# Designing an antibody Fv against an RNase H domain

The target is an RNase H type-1 domain-containing protein from the Patescibacteria group.

Target sequence: MENTITVFTDGGSRGNPGPAALGVAMGSPINKGFSKYLGKKTNNEAEYEAVIFALSKMKALLGSGKCKDINVLFKMDSDLAVNQLSGRWKIEGSTIVPLFVKIHNLRMNFGKVEFDHVPREQNKQADALVNQELDKHTEEGTLFSL

Starting Fv, numbered sequentially along each chain: VH: EVQLVESGGGLVKPGGSLKLSCTASGFTFSDYSMSWVRQTPEKRLEWVAFINYDGSSTYYPDTVKGRFTISRDNAENTLYLQMSSLKSEDTAIYYCARDYNHGLDYWGLGTTLTVSS VL: DIQMTQSPSSLSASLGGRVTITCKASQDVEGLLAWYQHKPGKGPRLLIHYGDKRAPGIPSRFSGSGSGRDYSFSISNLEPEDVATYYCLQANYDKSFGAGTKLELK

Here is the predicted structure of the unmutated complex.
């Protein structure tokens, strides 16, 4: 009865802050993986950007009208982000607060949007997308970081 | 029970090299990032190296960059710190610690490096 | 690099009393602030993470508070085993520690 799409997300950086990327693996019925290079970000920023990208991309793929009937279950290996986005921990900080507000606004396009923590072993596809994206952008050696 | 055991410390002359080891047990080592932190004789704590769960990402503060190399062997549950071009200011107790995104939740007992002529 | 200014550098207090230690970061660390207890011959022990969350098994007489750049750590009902050096750590960026606070009993 519930029309729920499970989405695995991961964000990461090499350095904190450092070159960062997101990875998103969308479950049935979408069944697609995505990645994006973010430039210089903290690990926490990258985790939030992955959720933003996922919600924006689902809206683009499915259309605004259909999203209102869809629940989204995020699976993330960031205990911090899951507790913050689930309302169990406070949200603070000049970099995370704007991203949290973006997620708040984006989730209004969907039914229920929920966040579960999973062990990293259960998030391998999203994690691999992050690493593949970073590898494409950091092979230029020591010219810069960030 | 999470356990981290460092070894390989000792006395080294300036310019020398030494490799530290840290053996992990009581958790799935390959799921966690790890750090090395040192305590100086002045009792200050300094982070000196980070490695992510699969070894694909490492980073260091400028004070040790180019001289220290962190690595891991996930099959042997072992973390390493290769130190070269050692200086007297590298004298410290070296701890390995499990990195869990908002801090370092488990630490070893430490192994002592002394760099002296 | 994030500088952590921890004060005081040392404290002396009576059994059963209360002490407070502060850390100020050179910029907003967004709540990613932890507190450690360190005794000679042992590794540091995590007491508080994310500003105010006790680690598993840590007694409620240890507490943390604060946000942004300004954080506090308190021990109430002091016991003999609380004699140690205490450190703050910010983990929002490349990790940096406060200089430490040595606690002694009168």
């Amino acid at each position: 009865m519930e029309n729920t799409i499970t989405v695995f997300t991961d964000g990461g950086s090499r350095g904190n802050p450092g070159p960062a990327a997101l990875g998103v693996a969308m479950g049935s019925p979408i069944n697609k993986g995505f990645s994006k290079y973010l430039g210089k970000k903290t690990n926490n920023e990258a985790e939030y950007e992955a959720v933003i990208f996922a919600l924006s991309k689902m809206k683009a793929l499915l259309g605004s009208g259909k999203c209102k009937d869809i629940n989204v279950l995020f699976k993330m290996d960031s205990d911090l982000a899951v507790n913050q986005l689930s309302g169990r921990w406070k949200i603070e900080g000049s970099t995370i607060v704007p991203l949290f507000v973006k997620i708040h606004n984006l989730r209004m396009n969907f039914g229920k949007v929920e966040f579960d923590h999973v062990p990293r072993e259960q998030n391998k596809q999203a994690d691999a997308l992050v690493n593949q994206e970073l590898d494409k952008h950091t092979e230029e050696g020591t010219l810069f970081s960030l | 029970e999470v356990q981290l055991v460092e070894s390989g410390g000792g006395l080294v002359k300036p310019g020398g090299s030494l490799k530290l080891s840290c053996t992990a047990s009581g958790f799935t080592f390959s799921d966690y990032s790890m750090s090395w932190v040192r305590q100086t004789p002045e009792k200050r704590l300094e982070w000196v190296a980070f490695i992510n769960y699969d070894g694909s990402s490492t980073y260091y503060p400028d004070t040790v960059k180019g001289r220290f190399t962190i690595s891991r062997d996930n099959a042997e549950n072992t973390l390493y710190l290769q130190m070269s071009s050692l200086k007297s200011e590298d004298t410290a107790i070296y701890y390995c610690a499990r990195d869990y995104n908002h801090g370092l939740d488990y630490w070893g007992l430490g192994t002592t490096l002394t760099v002296s002529s | 690099d994030i500088q952590m200014t921890q004060s005081p550098s040392s404290l002396s207090a009576s059994l059963g009393g209360r002490v407070t230690i502060t850390c100020k970061a050179s910029q907003d660390v967004e709540g990613l602030l932890a507190w450690y207890q360190h005794k000679p011959g042992k590794g540091p022990r995590l007491l508080i993470h994310y500003g105010d969350k006790r680690a598993p098994g840590i007694p409620s007489r240890f507490s943390g508070s604060g946000s942004g750049r300004d954080y506090s750590f308190s021990i109430s009902n002091l016991e003999p085993e609380d004699v140690a050096t205490y450190y703050c750590l910010q983990a929002n960026y490349d990790k940096s520690f406060g200089a430490g606070t040595k606690l002694e009993l009168k």

All structures and binding effects here are model predictions, so experiments might show something different.

## 1. VH D54N/VL Y50V

VH D54 in CDR-H2 grazes target N131. VL Y50 in CDR-L2 packs against target L80 and W89 and hydrogen-bonds to Q84 and the K90 backbone. What follows from removing a charge and a ring?

Prediction: The variant binds better and becomes the parent, the design that later edits build on. VL V50 keeps only the W89 contact, and VH N54 brushes target D127. VL D52 gains a salt bridge to target K90, which VL G66 releases. Closer settling of VL or less repulsion near D127 could explain the gain.

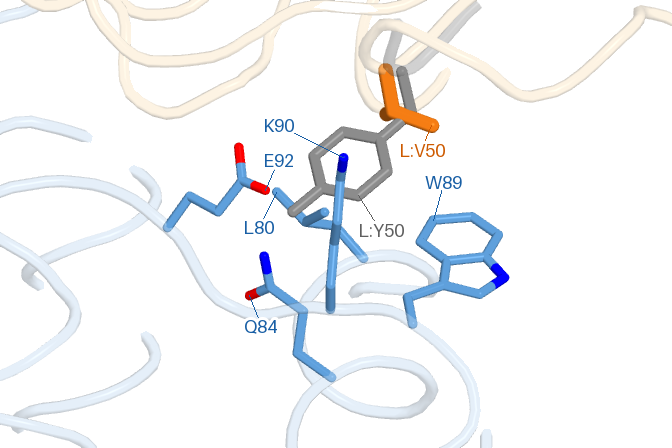
VL Y50V near target L80, Q84, W89 and K90, with the old side chain gray, the new one orange and target residues blue. In every panel, a dashed line is a polar contact in that particular model; some don't hold up in repeat predictions, and the text doesn't count them.

## 2. VL D94N

VL D94 in CDR-L3 shares a backbone-to-backbone hydrogen bond with target N16. Does its charge matter?

Prediction: Binding improves, and this variant is the new parent. VL N94 makes the same bond, so the contacts offer no explanation. A neutral amide may cost less to bury against this loop.

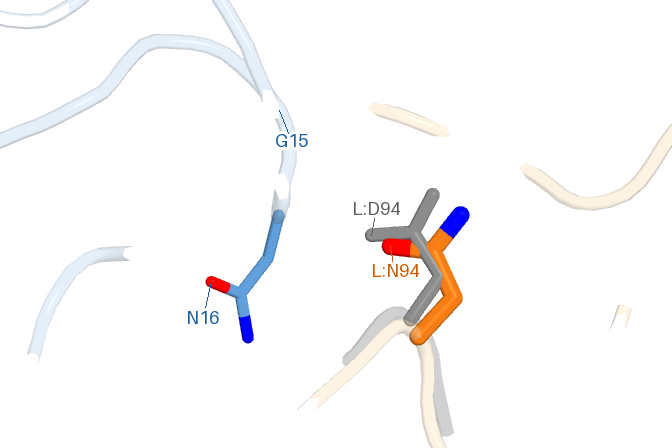
VL D94N beside target G15 and N16.

## 3. VH N54S/VL V50Y/A91I

VH N54 lightly touches target D127 and N131, VL V50 rests on target W89, and VL A91 in CDR-L3 grazes target N16. How does resizing all three play out?

Prediction: It binds worse than the parent. VL Y50 regains target L80, VL I91 adds nothing, and VH S54 has no steady contact. Extra bulk in VL may fit poorly, though no single edit can be blamed.

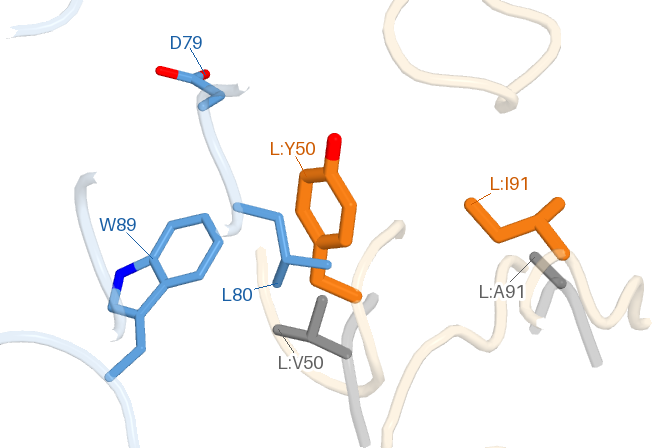
VL V50Y/A91I with target D79, L80 and W89.

## 4. VH H102N/VL N92L

VH H102 in CDR-H3 packs against target L80, while the backbone of VL N92 in CDR-L3 bonds to target N16. Do asparagine and leucine suit these sites?

Prediction: The pair binds worse and is dropped. VH N102 trades L80 for a hydrogen bond to target N44, and VL L92 keeps the backbone bond. VL D28 and E30 lose their bonds to target S94, which may contribute.

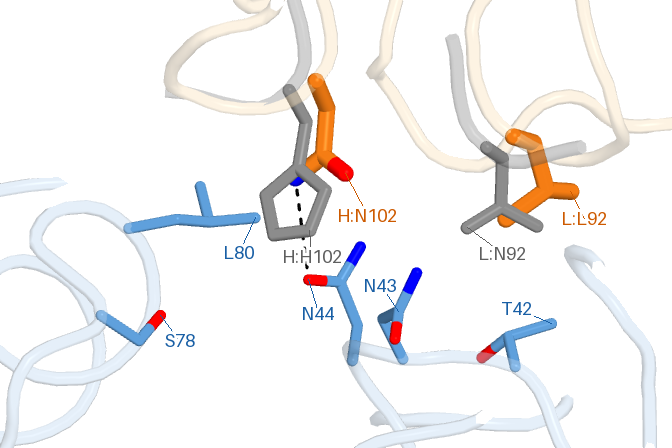
VH H102N/VL N92L near target T42, N44 and L80.

## 5. VH Y59D

VH Y59 in CDR-H2 lies against target G15 and N16. What does a short acid do here?

Prediction: Binding is about the same, and the parent stays. VH D59 only skims both residues, suggesting that the ring's packing contributes little.

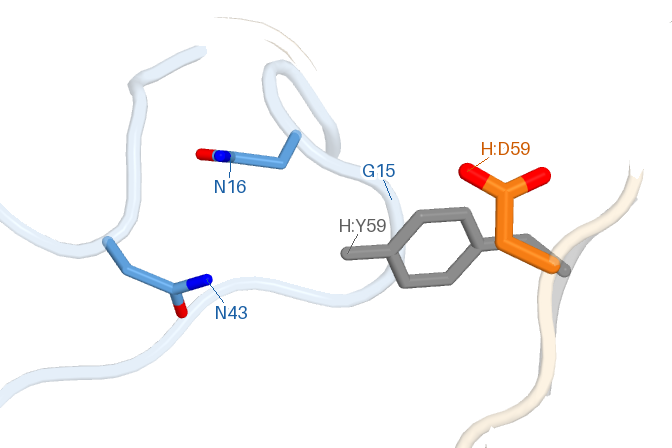
VH Y59D beside target G15, N16 and N43.

## 6. VL N92L

VL N92 reaches target N16 through its backbone. What does leucine do without an accompanying edit?

Prediction: This variant binds worse, so the parent remains. The N16 bond survives and VH Y53 gains one to target N131, but VL D28 and E30 lose bonds to the target backbone at S94 and T95. Leucine may disturb neighboring loops, and could account for variant 4's result.

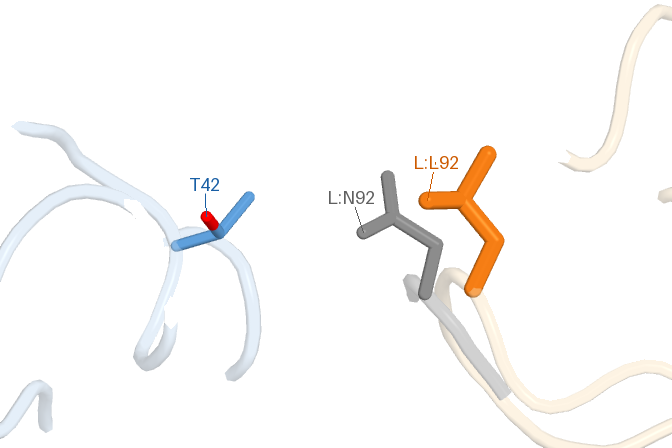
VL N92L near target T42.

## 7. VH H102S

The ring of VH H102 rests on target L80. Can serine stand in?

Prediction: It binds far worse and is discarded. VH S102 hardly reaches L80 and lacks the N44 bond that asparagine made. It is probably too short for either role.

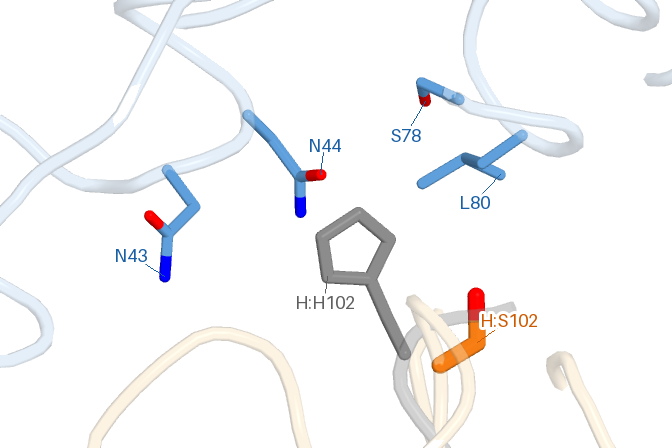
VH H102S among target N43, N44, S78 and L80.

## 8. VH S56G/Y100F

VH S56 in CDR-H2 brushes target R14 and N131, and VH Y100 in CDR-H3 packs against target D79. What happens when both lose their hydroxyl groups?

Prediction: Binding is far worse, leaving the parent in place. VH G56 still grazes R14, but VH F100 has no steady contact. Tyrosine's hydroxyl may suit the acidic D79, or glycine may loosen CDR-H2; the variant cannot separate these effects.

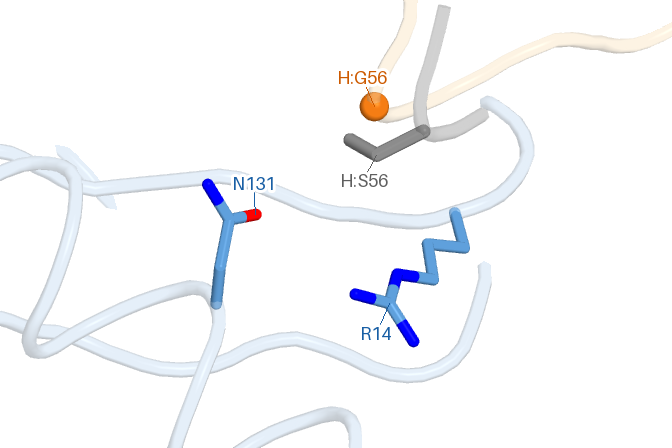
VH S56G near target R14 and N131.

## 9. VH N52K/Y53W/H102N

In CDR-H2, VH N52 has no steady contact, while VH Y53 packs against target R120 and D127 and hydrogen-bonds to D127. VH H102 sits on target L80. How do a positive charge, a larger ring and an amide combine?

Prediction: Together they bind better, giving a new parent. VH K52 forms a salt bridge with D127, W53 keeps the packing without the hydrogen bond, and N102 bonds to target N44. VH N54 also bonds to D127, and VH N101 packs against target W89. Charge pairing and added polar contacts plausibly help, but the edits share the credit.

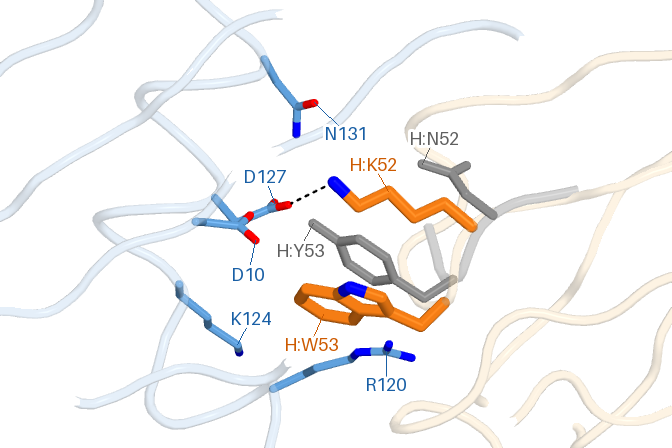
VH N52K/Y53W near target R120, K124, D127 and N131.

## 10. VH W53Y/VL N92L

VH W53 covers target R120 and D127, and the VL N92 backbone bonds to target N16. How do tyrosine and leucine fare on this parent?

Prediction: The combination binds worse and is set aside. Both sites keep their contacts, and VH Y53 adds bonds to target D127 and N131, but VH K52 and N54 lose D127. Leucine's earlier showing suggests it may be enough to explain the decline.

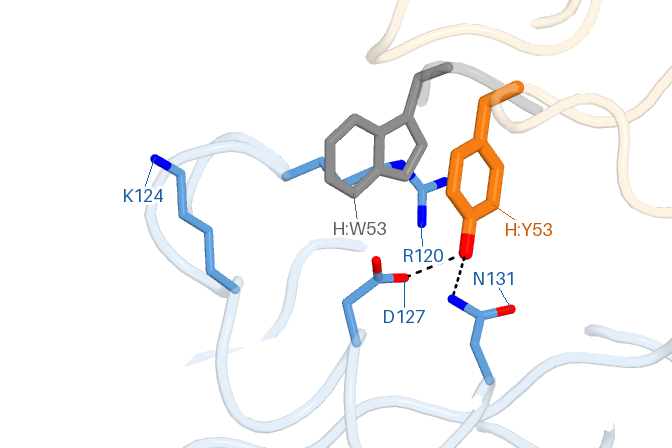
VH W53Y near target R120, D127 and N131.

## 11. VL D28Y/N94H

VL D28 in CDR-L1 packs against target G93 and bonds to the side chain and backbone of S94. VL N94 packs against target N16 and bonds to its backbone. Do rings fit here?

Prediction: The variant binds far worse and is not kept. VL Y28 only grazes S94. VL H94 keeps one N16 bond and adds one to target G15, while VL Y93 loses its N16 bond. These loops probably favor compact polar partners.

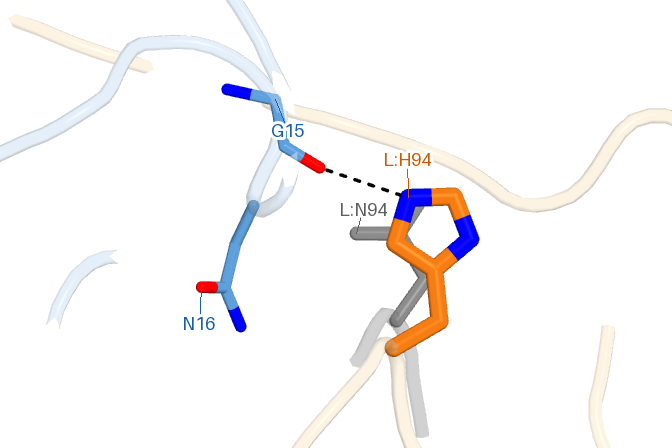
VL N94H beside target G15 and N16.

## 12. VL D28N

VL D28 holds target G93 and S94. Can an amide of similar size do the job?

Prediction: Binding is worse, so aspartate stays. VL N28 loses the hydrogen bonds and merely brushes both residues. A carboxylate is probably the better acceptor for S94's hydroxyl and backbone NH.

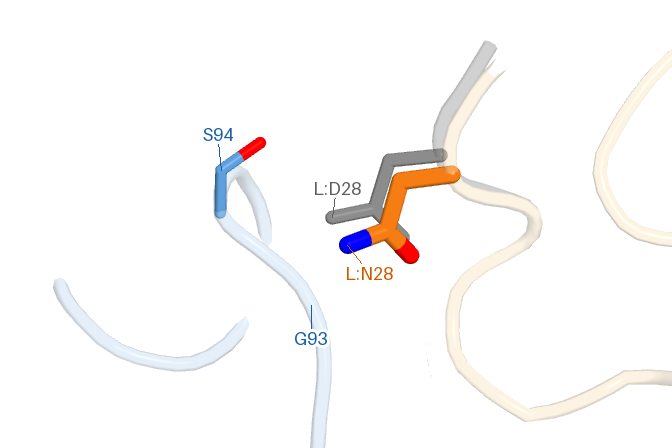
VL D28N beside target G93 and S94.

## 13. VL G31R

VL G31 in CDR-L1 just touches target E92. What does a long, positive side chain bring?

Prediction: There is little change in binding, and the parent stands. VL R31 forms a salt bridge with E92 but also packs against the positive target K90. Attraction and repulsion may cancel.

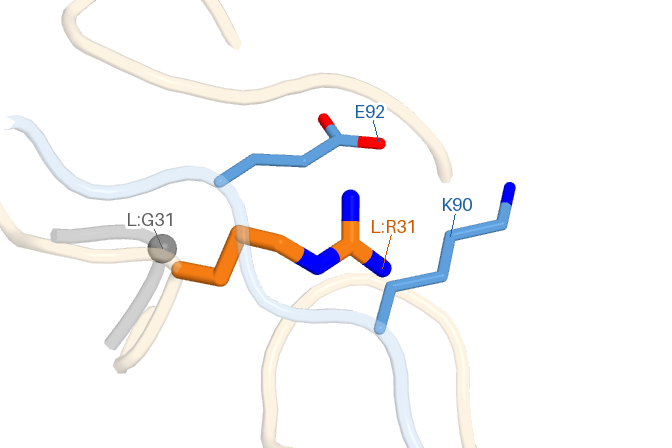
VL G31R with target K90 and E92.

## 14. VH W53Y/Y59D/VL A91G

VH W53 packs against target R120 and D127, VH Y59 against target G15 and N16, and VL A91 grazes N16. What if all three shrink?

Prediction: It binds about as well as the parent, which is retained. VH Y53 keeps the packing and bonds to D127, while VH D59 and VL G91 touch only lightly. The VH K52 salt bridge and two VL bonds to N16 disappear. Tyrosine's bond and new VH N101 packing on target L80 may compensate.

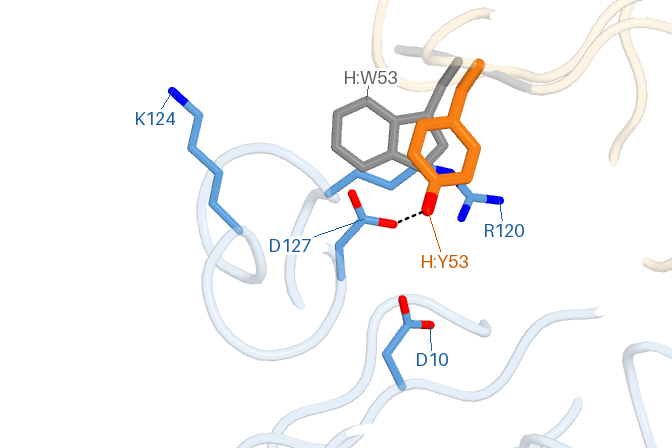
VH W53Y near target R120, K124 and D127.

## 15. VL N92L

VL N92 still bonds to target N16 through its backbone. How does leucine alone behave alongside the edits from variant 9?

Prediction: It binds worse, and asparagine stays. The backbone bond persists, but VH N101 loses target L80 and W89, and VH N102 loses target N44. The cost again seems indirect, this time falling on CDR-H3.

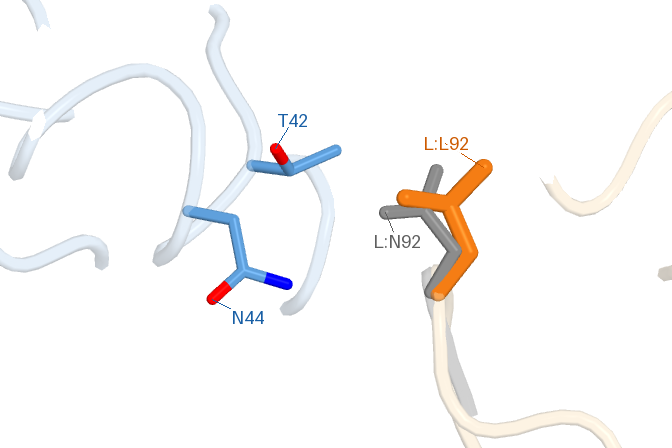
VL N92L near target T42 and N44.

## What this target wants

The best design is variant 9, carrying VH N52K/Y53W/D54N/H102N and VL Y50V/D94N. It is predicted to bind far better than the start, with a confidently modelled interface.

Final sequence: VH: EVQLVESGGGLVKPGGSLKLSCTASGFTFSDYSMSWVRQTPEKRLEWVAFIKWNGSSTYYPDTVKGRFTISRDNAENTLYLQMSSLKSEDTAIYYCARDYNNGLDYWGLGTTLTVSS VL: DIQMTQSPSSLSASLGGRVTITCKASQDVEGLLAWYQHKPGKGPRLLIHVGDKRAPGIPSRFSGSGSGRDYSFSISNLEPEDVATYYCLQANYNKSFGAGTKLELK

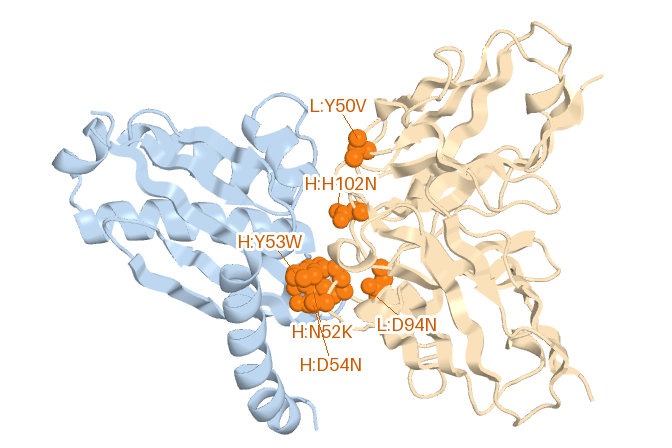
The final complex, with the target pale blue, the binder pale orange and side chains that differ from the start as orange spheres.

The predictions favor acids at VL 28 and 30 facing the target's G93–I96 stretch, and asparagines at VL 92 and 94, where CDR-L3 meets target N16. Around target W89 and K90, they favor a compact VL V50 with VL D52 as a charge partner, although the valine was never tested alone.

In VH, the favored arrangement has an aromatic at 53 against target R120 and D127, with K52 and N54 also engaging D127. In CDR-H3, Y100 bonds to target D79, N101 meets L80 and W89, and position 102 appears to need enough reach for L80 or N44.

The predictions argue against VL N92L, VL D28N and VH H102S individually, and against VH S56G/Y100F and VL D28Y/N94H as pairs. VH Y59D and VL G31R make little predicted difference.